A nanobody against a DUF1488 family protein

The starting design was a 112-residue nanobody (VHH) set against a DUF1488 family protein from Methylobacterium sp. P1-11, whose sequence here may represent a single domain. All structures were modelled, and effects on binding were predicted from those models rather than measured.

Target: MLALDAGSAHRSRAYRTFRLDRAGRVCSAEILSAEDDTQARRRARAMVERDAIELWERTRFLGRFEPIVPAIQEPPAR

Starting nanobody: EVQLVESGGGLVQAGGSLRLSCVASGIGANVDFMAWYRQPPGNERDWVATIMGDRTRYADSVKGRFTVSRDNAKNTLYLQMNSLEPEDTATYYCWDILKNIWGQGTLVTVSS

Here is the predicted structure of the unmutated complex.
């Protein structure tokens, strides 16, 4: 799809990310800026550490991103 | 500038029901992203339920007995508590997740 002319410079949108522990408690909430849902999801996924991240725009739910749990079979040598 | 006020607490017999309310007031108040917590006497504050948009979550200890809901027109969050047990005795607080604001709490005492 071809990019539209004029007015395209205003693409940044405000999203919210919520960090949730395994029980489902909200530990924190932060503003995330992105140009569209695809970029927002990519950036939210990059925020995942120990806890899950939920991505929202206002009251629109856009996804839940879980930690990729490392294989437990690896011994402490790692 | 935003304030949360809980109400509806009281003394109730085991097996009974109560409905708690949390009214959000002030400029910018809403109840879109909210949680309920409780603090049993002499204990730490425990998570009870979360409502974020249309998504709800509950602590295992209250699942099937408690229901969180809201009335956006009244900026009010509710906690319907059924089949109450003595271990539900606590001061209940609502929490505005985005603004990080807590209410003052409402005491629920469940007698056996």
């Amino acid at each position: 799809m071809l990019a539209l002319d004029a007015g395209s410079a205003h693409r940044s949108r405000a999203y919210r990310t919520f960090r949730l522990d395994r029980a489902g408690r909200v530990c924190s909430a932060e503003i995330l800026s992105a140009e569209d849902d695809t970029q927002a999801r990519r950036r939210a996924r990059a925020m995942v550490e120990r806890d899950a991240i939920e991505l929202w725009e206002r009251t629109r739910f856009l996804g839940r991103f879980e930690p990729i749990v490392p294989a437990i079979q690896e011994p402490p040598a790692r | 500038e935003v304030q949360l006020v809980e109400s509806g607490g009281g003394l109730v017999q085991a097996g009974g029901s109560l409905r708690l309310s949390c009214v959000a007031s002030g400029i910018g108040a809403n109840v879109d992203f909210m949680a309920w917590y409780r603090q049993p006497p002499g204990n730490e504050r425990d998570w009870v339920a979360t409502i974020m948009g249309d998504r709800t979550r509950y602590a295992d200890s209250v699942k099937g007995r408690f229901t969180v809901s809201r009335d956006n027109a009244k900026n009010t969050l509710y906690l319907q508590m059924n089949s109450l047990e003595p271990e539900d005795t606590a001061t209940y607080y609502c929490w505005d997740i985005l603004k990080n604001i807590w209410g003052q709490g409402t005491l629920v005492t469940v007698s056996s």

Numbering runs sequentially along each chain, without an antibody scheme. The nanobody lay across the target's strands and adjoining loops. Its F33 (CDR1) and M52 (CDR2) rested on target F18 and W56, while I97 and L98 (CDR3) also met target F18. Framework W47 covered the target's A23, G24 and R25 loop, and binder R55 and R57 (CDR2) formed salt bridges with target E54.

1. The D54->N/R57->T/N100->K variant was predicted to bind more tightly than the starting design, and became the current lead. Binder R57 had paired with target E54 but also lay near the like charge of target R64. The shorter, neutral threonine gave up both, along with contact to target L20, and hydrogen-bonded to the backbone of target G24. Binder position 54 in CDR2 still had no steady partner, and K100 in CDR3 only grazed target A29. No single replacement could be credited.

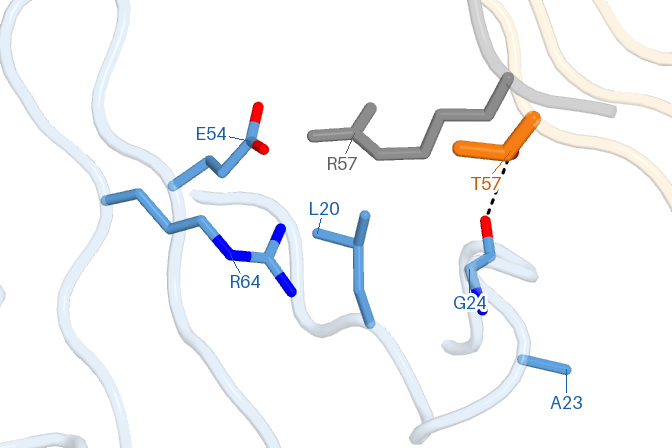
Binder R57->T near target L20, G24, E54 and R64, with the old side chain gray, the new one orange and target residues blue. Here and below, any dashes link polar atoms that lie close in one sampled model; the text counts only contacts that most of the models share.

2. Modelling L98->P suggested better binding, and the replacement was carried forward. Leucine in CDR3 had lain against target R16 and F18, whereas proline kept only R16. The contacts did not explain the gain, though proline's ring may have steadied the loop.

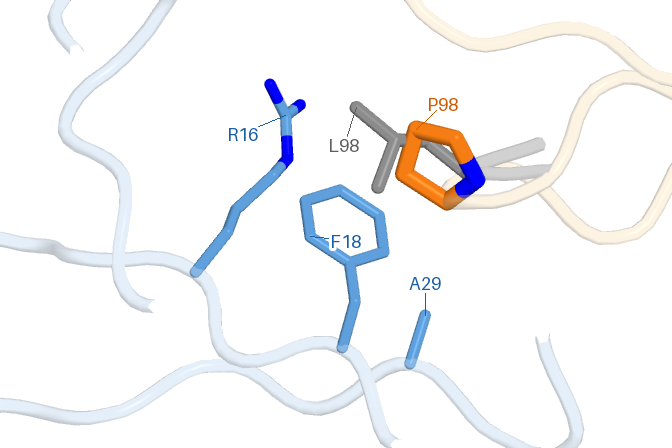
Binder L98->P beside target R16, F18 and A29.

3. With D32->E/R55->Y, the predicted hold on the target loosened, and the current lead stayed. Binder position 32 in CDR1 touched target T59 with either acid. Tyrosine exchanged the arginine's salt bridge to target E54 for a hydrogen bond and packing, and removed a positive charge near target R64. Losing the ion pair may have mattered, but so may lengthening the acid.

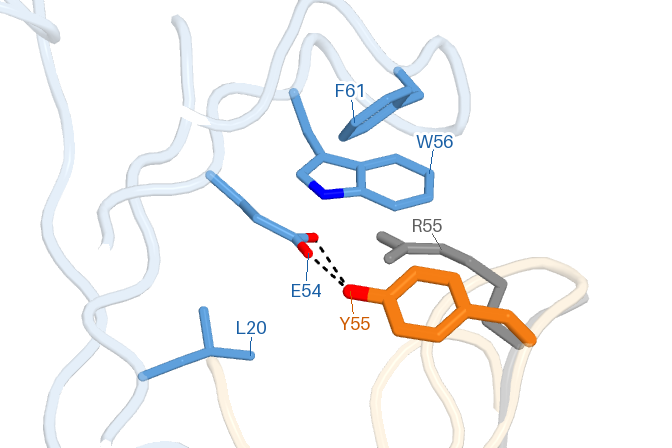
Binder R55->Y among target L20, E54, W56 and F61.

4. Once the binder took on F33->W, its predicted engagement was greatly impaired. Tryptophan retained phenylalanine's contacts with target F18, W56 and R58 and reached target R16 too. Binder P98 gained target F18, while binder D32 left target T59. The larger ring perhaps fitted this site only by displacing its neighbours.

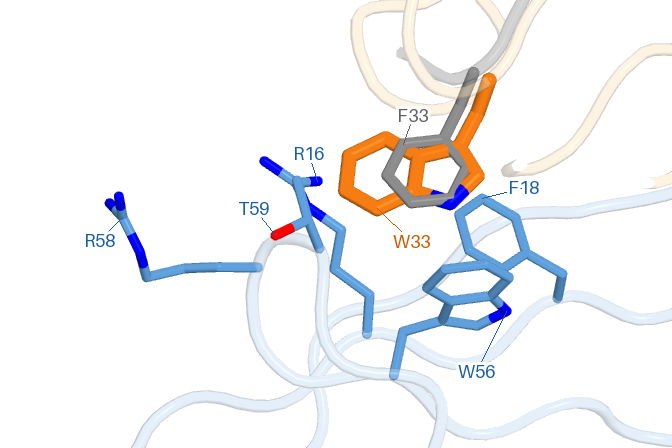
Binder F33->W with target R16, F18, W56, R58 and T59.

5. For F33->L/T57->V, the computed consequence was much worse binding. Leucine kept target F18 and W56 but lost R58, although binder P98 picked up target F18. Valine, similar to threonine in shape but lacking its hydroxyl, lost the hydrogen bond to target G24 and merely brushed that loop. Either change could have contributed.

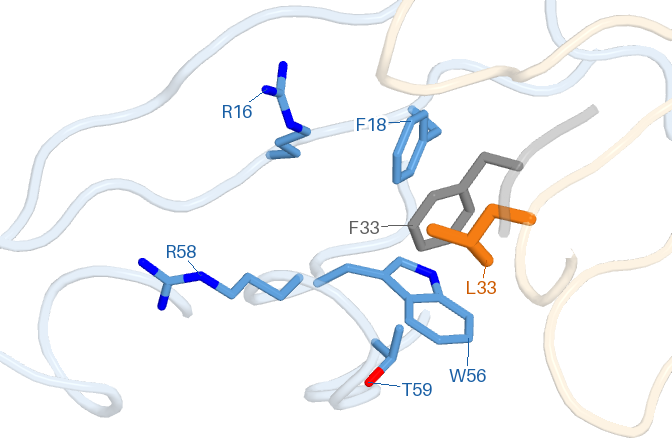
Binder F33->L with target R16, F18, W56, R58 and T59.

6. The R55->H/P98->E variant was expected to bind far less tightly than the current lead. Histidine, shorter than arginine and mostly neutral, scarcely reached target E54. Glutamate formed a salt bridge with target R16 and lay against F18. That new pair apparently could not make up for losing the old one, the proline, or both.

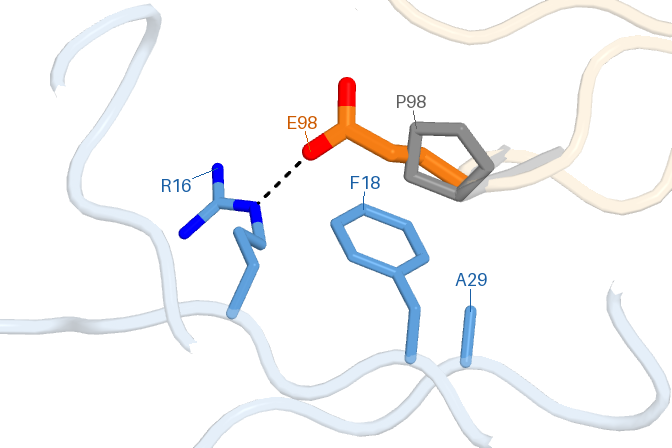
Binder P98->E beside target R16, F18 and A29.

7. Modelling F33->I suggested poorer binding. Isoleucine still met target F18 and W56, and binder P98 gained target F18, but the contact with target R58 disappeared. Greasiness alone thus seemed insufficient: a flat phenyl ring probably spanned the aromatic residues and the arginine better than a branched chain.

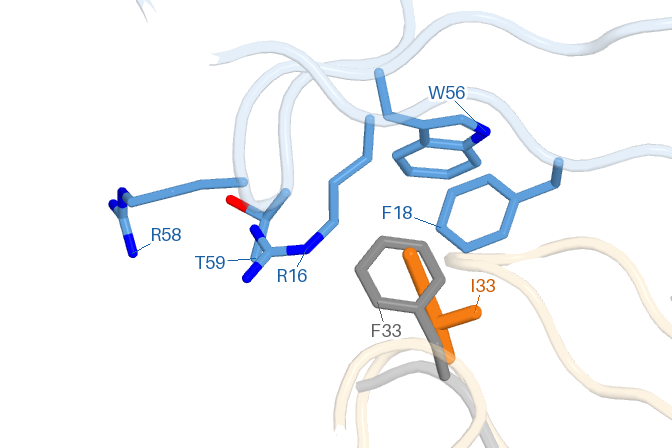
Binder F33->I with target R16, F18, W56, R58 and T59.

8. With T57->D, the predicted hold was about unchanged, and the lead kept threonine. Aspartate stayed against target G24 without hydrogen-bonding to its backbone. That bond therefore appeared dispensable, at least with another small polar residue in place.

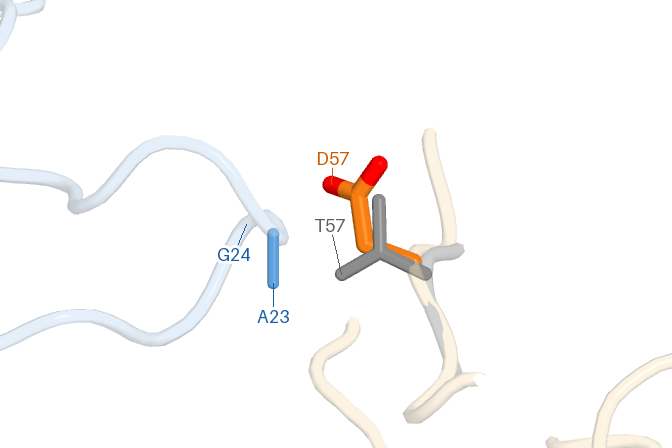
Binder T57->D next to target A23 and G24.

9. When the binder took on G28->D/G53->P, its predicted engagement was enhanced, and this became the current lead. Binder position 28 in CDR1 had no steady target contact before or after. In CDR2, glycine had hardly met target W56, whereas proline settled against W56 and T59. Binder M52, N54 and P98 gained target L20, W56 and F18 respectively, while binder T57 lost its hydrogen bond. Proline plausibly added nonpolar surface and stiffened the loop, although its effect was not isolated.

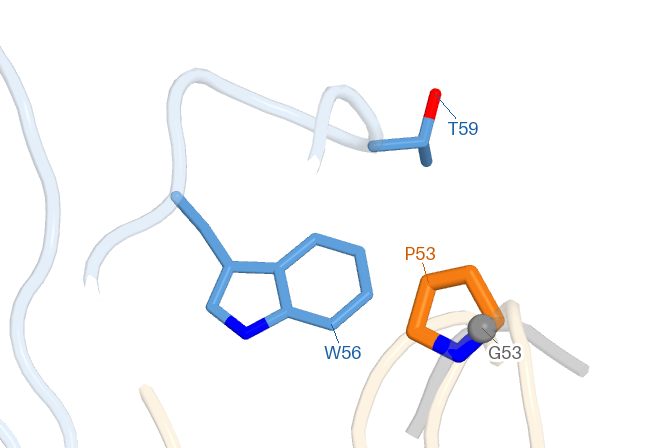
Binder G53->P against target W56 and T59.

10. For N54->M/R55->Y, computed binding held roughly steady, and neither replacement was kept. Methionine touched target F61 where asparagine had touched W56, and tyrosine again traded the salt bridge with target E54 for a hydrogen bond and packing. Binder M52 lost target L20, and binder P98 lost target F18. The salt bridge seemed replaceable here, though methionine may have compensated.

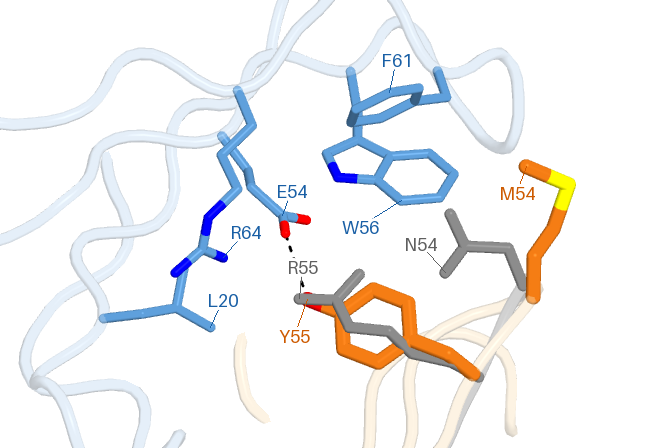
Binder N54->M/R55->Y among target L20, E54, W56, F61 and R64.

11. The I97->K variant was expected to bind far more weakly than the current lead. Isoleucine in CDR3 had covered target F18 and V26. Lysine stayed on V26 and hydrogen-bonded to its backbone but abandoned F18, and binder M52 lost target L20. A flexible, charged chain was probably a poor match for this nonpolar patch.

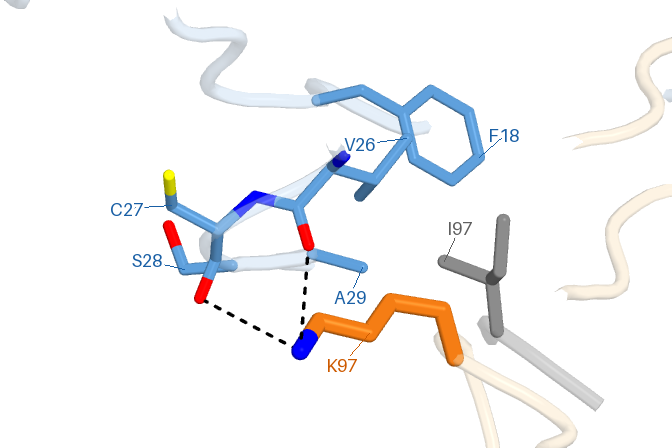
Binder I97->K near target F18, V26, C27, S28 and A29.

12. Modelling P53->G/P98->L/K100->R suggested much poorer binding. Glycine gave up proline's packing on target W56 and T59, while leucine met target R16 and F18 as proline had. In the lead, binder K100 now bonded to the backbone of target A29 and paired with target E30; arginine kept only the backbone bond. Binder M52 and N54 lost target L20 and W56 respectively, and the hydrogen bond to target G24 passed from binder T50 to T57. Removing both prolines may have loosened the loops, but the causes could not be separated.

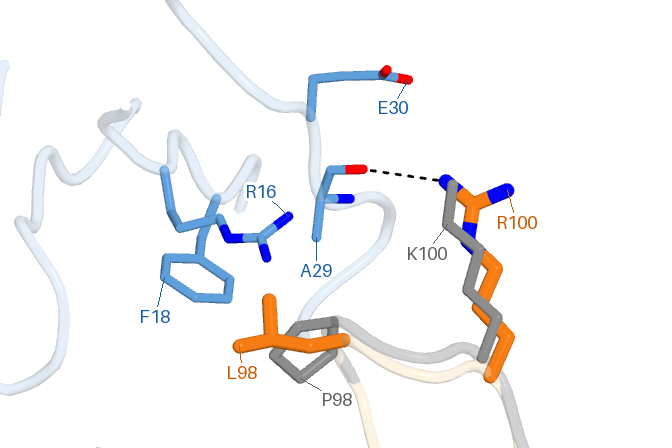
Binder P98->L/K100->R near target R16, F18, A29 and E30.

13. With M52->T/P53->L/I97->T, the predicted hold loosened greatly. Threonine at binder position 52 lost methionine's contacts with target F18 and L20 and only skimmed W56. Binder L53 and T97 kept their predecessors' partners. Binder D32 and N54 left target T59 and W56 respectively, and the bond to target G24 again moved from binder T50 to T57. Thinner nonpolar cover around target F18 was one plausible cause.

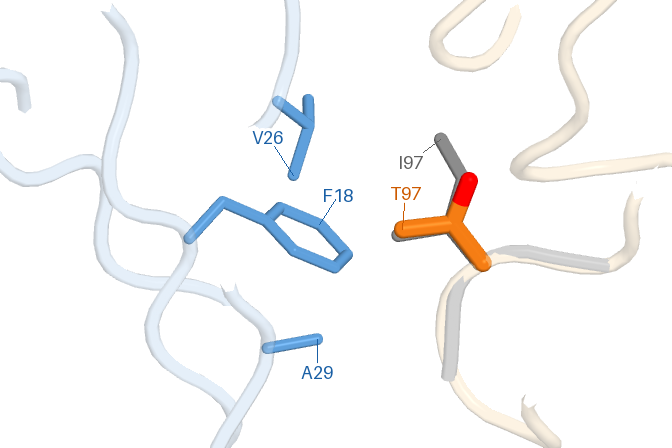
Binder I97->T beside target F18, V26 and A29.

14. When the binder took on F33->L alone, its predicted engagement was severely impaired. Leucine retained target F18 but lost W56 and R58. Binder M52 also lost target L20, while binder K100 gained packing on target A29. This replacement sufficed for a large loss, supporting the inference that the site required the phenyl ring's shape.

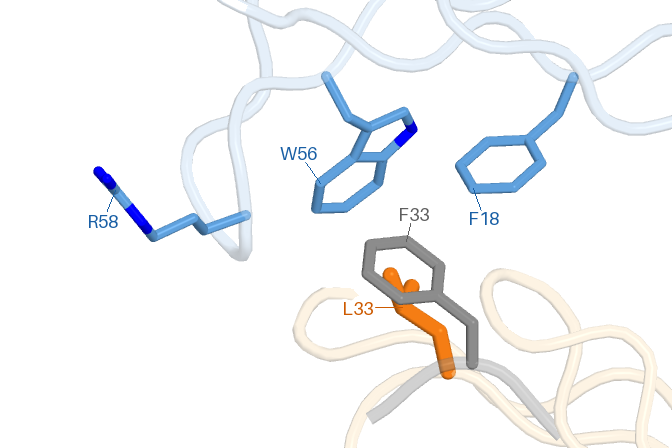
Binder F33->L with target F18, W56 and R58.

15. For N54->D, computed binding remained about the same, and asparagine was retained. The similarly shaped aspartate also lay against target W56, although binder M52 lost target L20. Charge at this position seemed to matter little.

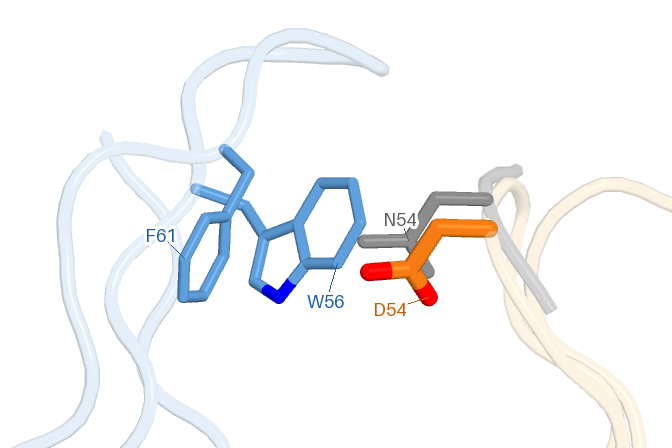
Binder N54->D near target W56 and F61.

16. The D32->E/F33->L variant was expected to bind far less tightly than the current lead. Binder D32 had touched target T59, and binder F33 target F18, W56 and R58, but the variant could not be placed reliably enough to assign new contacts. The result agreed with leucine's effect alone and left glutamate's share unknown.

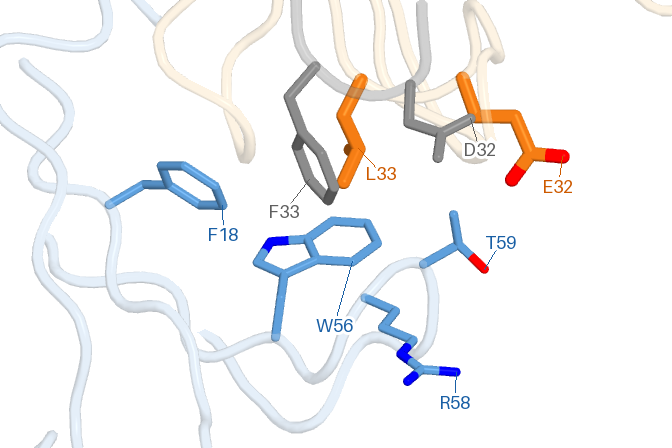
Binder D32->E/F33->L with target F18, W56, R58 and T59.

The best design overall was variant 9, which carried G28->D/G53->P/D54->N/R57->T/L98->P/N100->K. It was predicted to bind far better than the starting design, with a confidently modelled interface.

Final nanobody: EVQLVESGGGLVQAGGSLRLSCVASGIDANVDFMAWYRQPPGNERDWVATIMPNRTTYADSVKGRFTVSRDNAKNTLYLQMNSLEPEDTATYYCWDIPKKIWGQGTLVTVSS

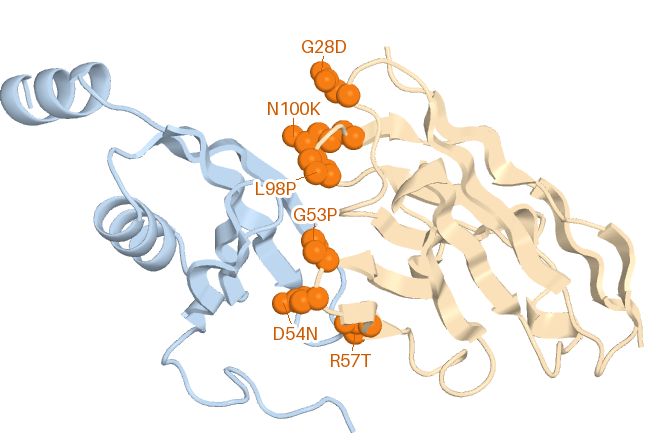
The final complex, with the target pale blue, the binder pale orange and side chains that differ from the start as orange spheres.

The predictions favored a close nonpolar fit around target F18 and W56. The clearest preferences were for phenylalanine at binder position 33, which also reached target R58, and isoleucine over lysine at 97, against target F18 and V26. Proline was favored over leucine at binder position 98, beside target R16. Binder M52 and P53 completed this surface, though they were tested only alongside other changes, and binder W47 covered the target's G24 loop without being varied.

Around that core, binder R55 and K100 offered positive charges to target E54 and E30, although neither pairing was shown to be essential. Binder positions 54 and 57 accepted small polar residues, neutral or acidic. The predictions argued against a larger ring or an aliphatic chain at binder position 33, against lysine at 97, and against assuming that an added contact or salt bridge would compensate for a disturbed fit.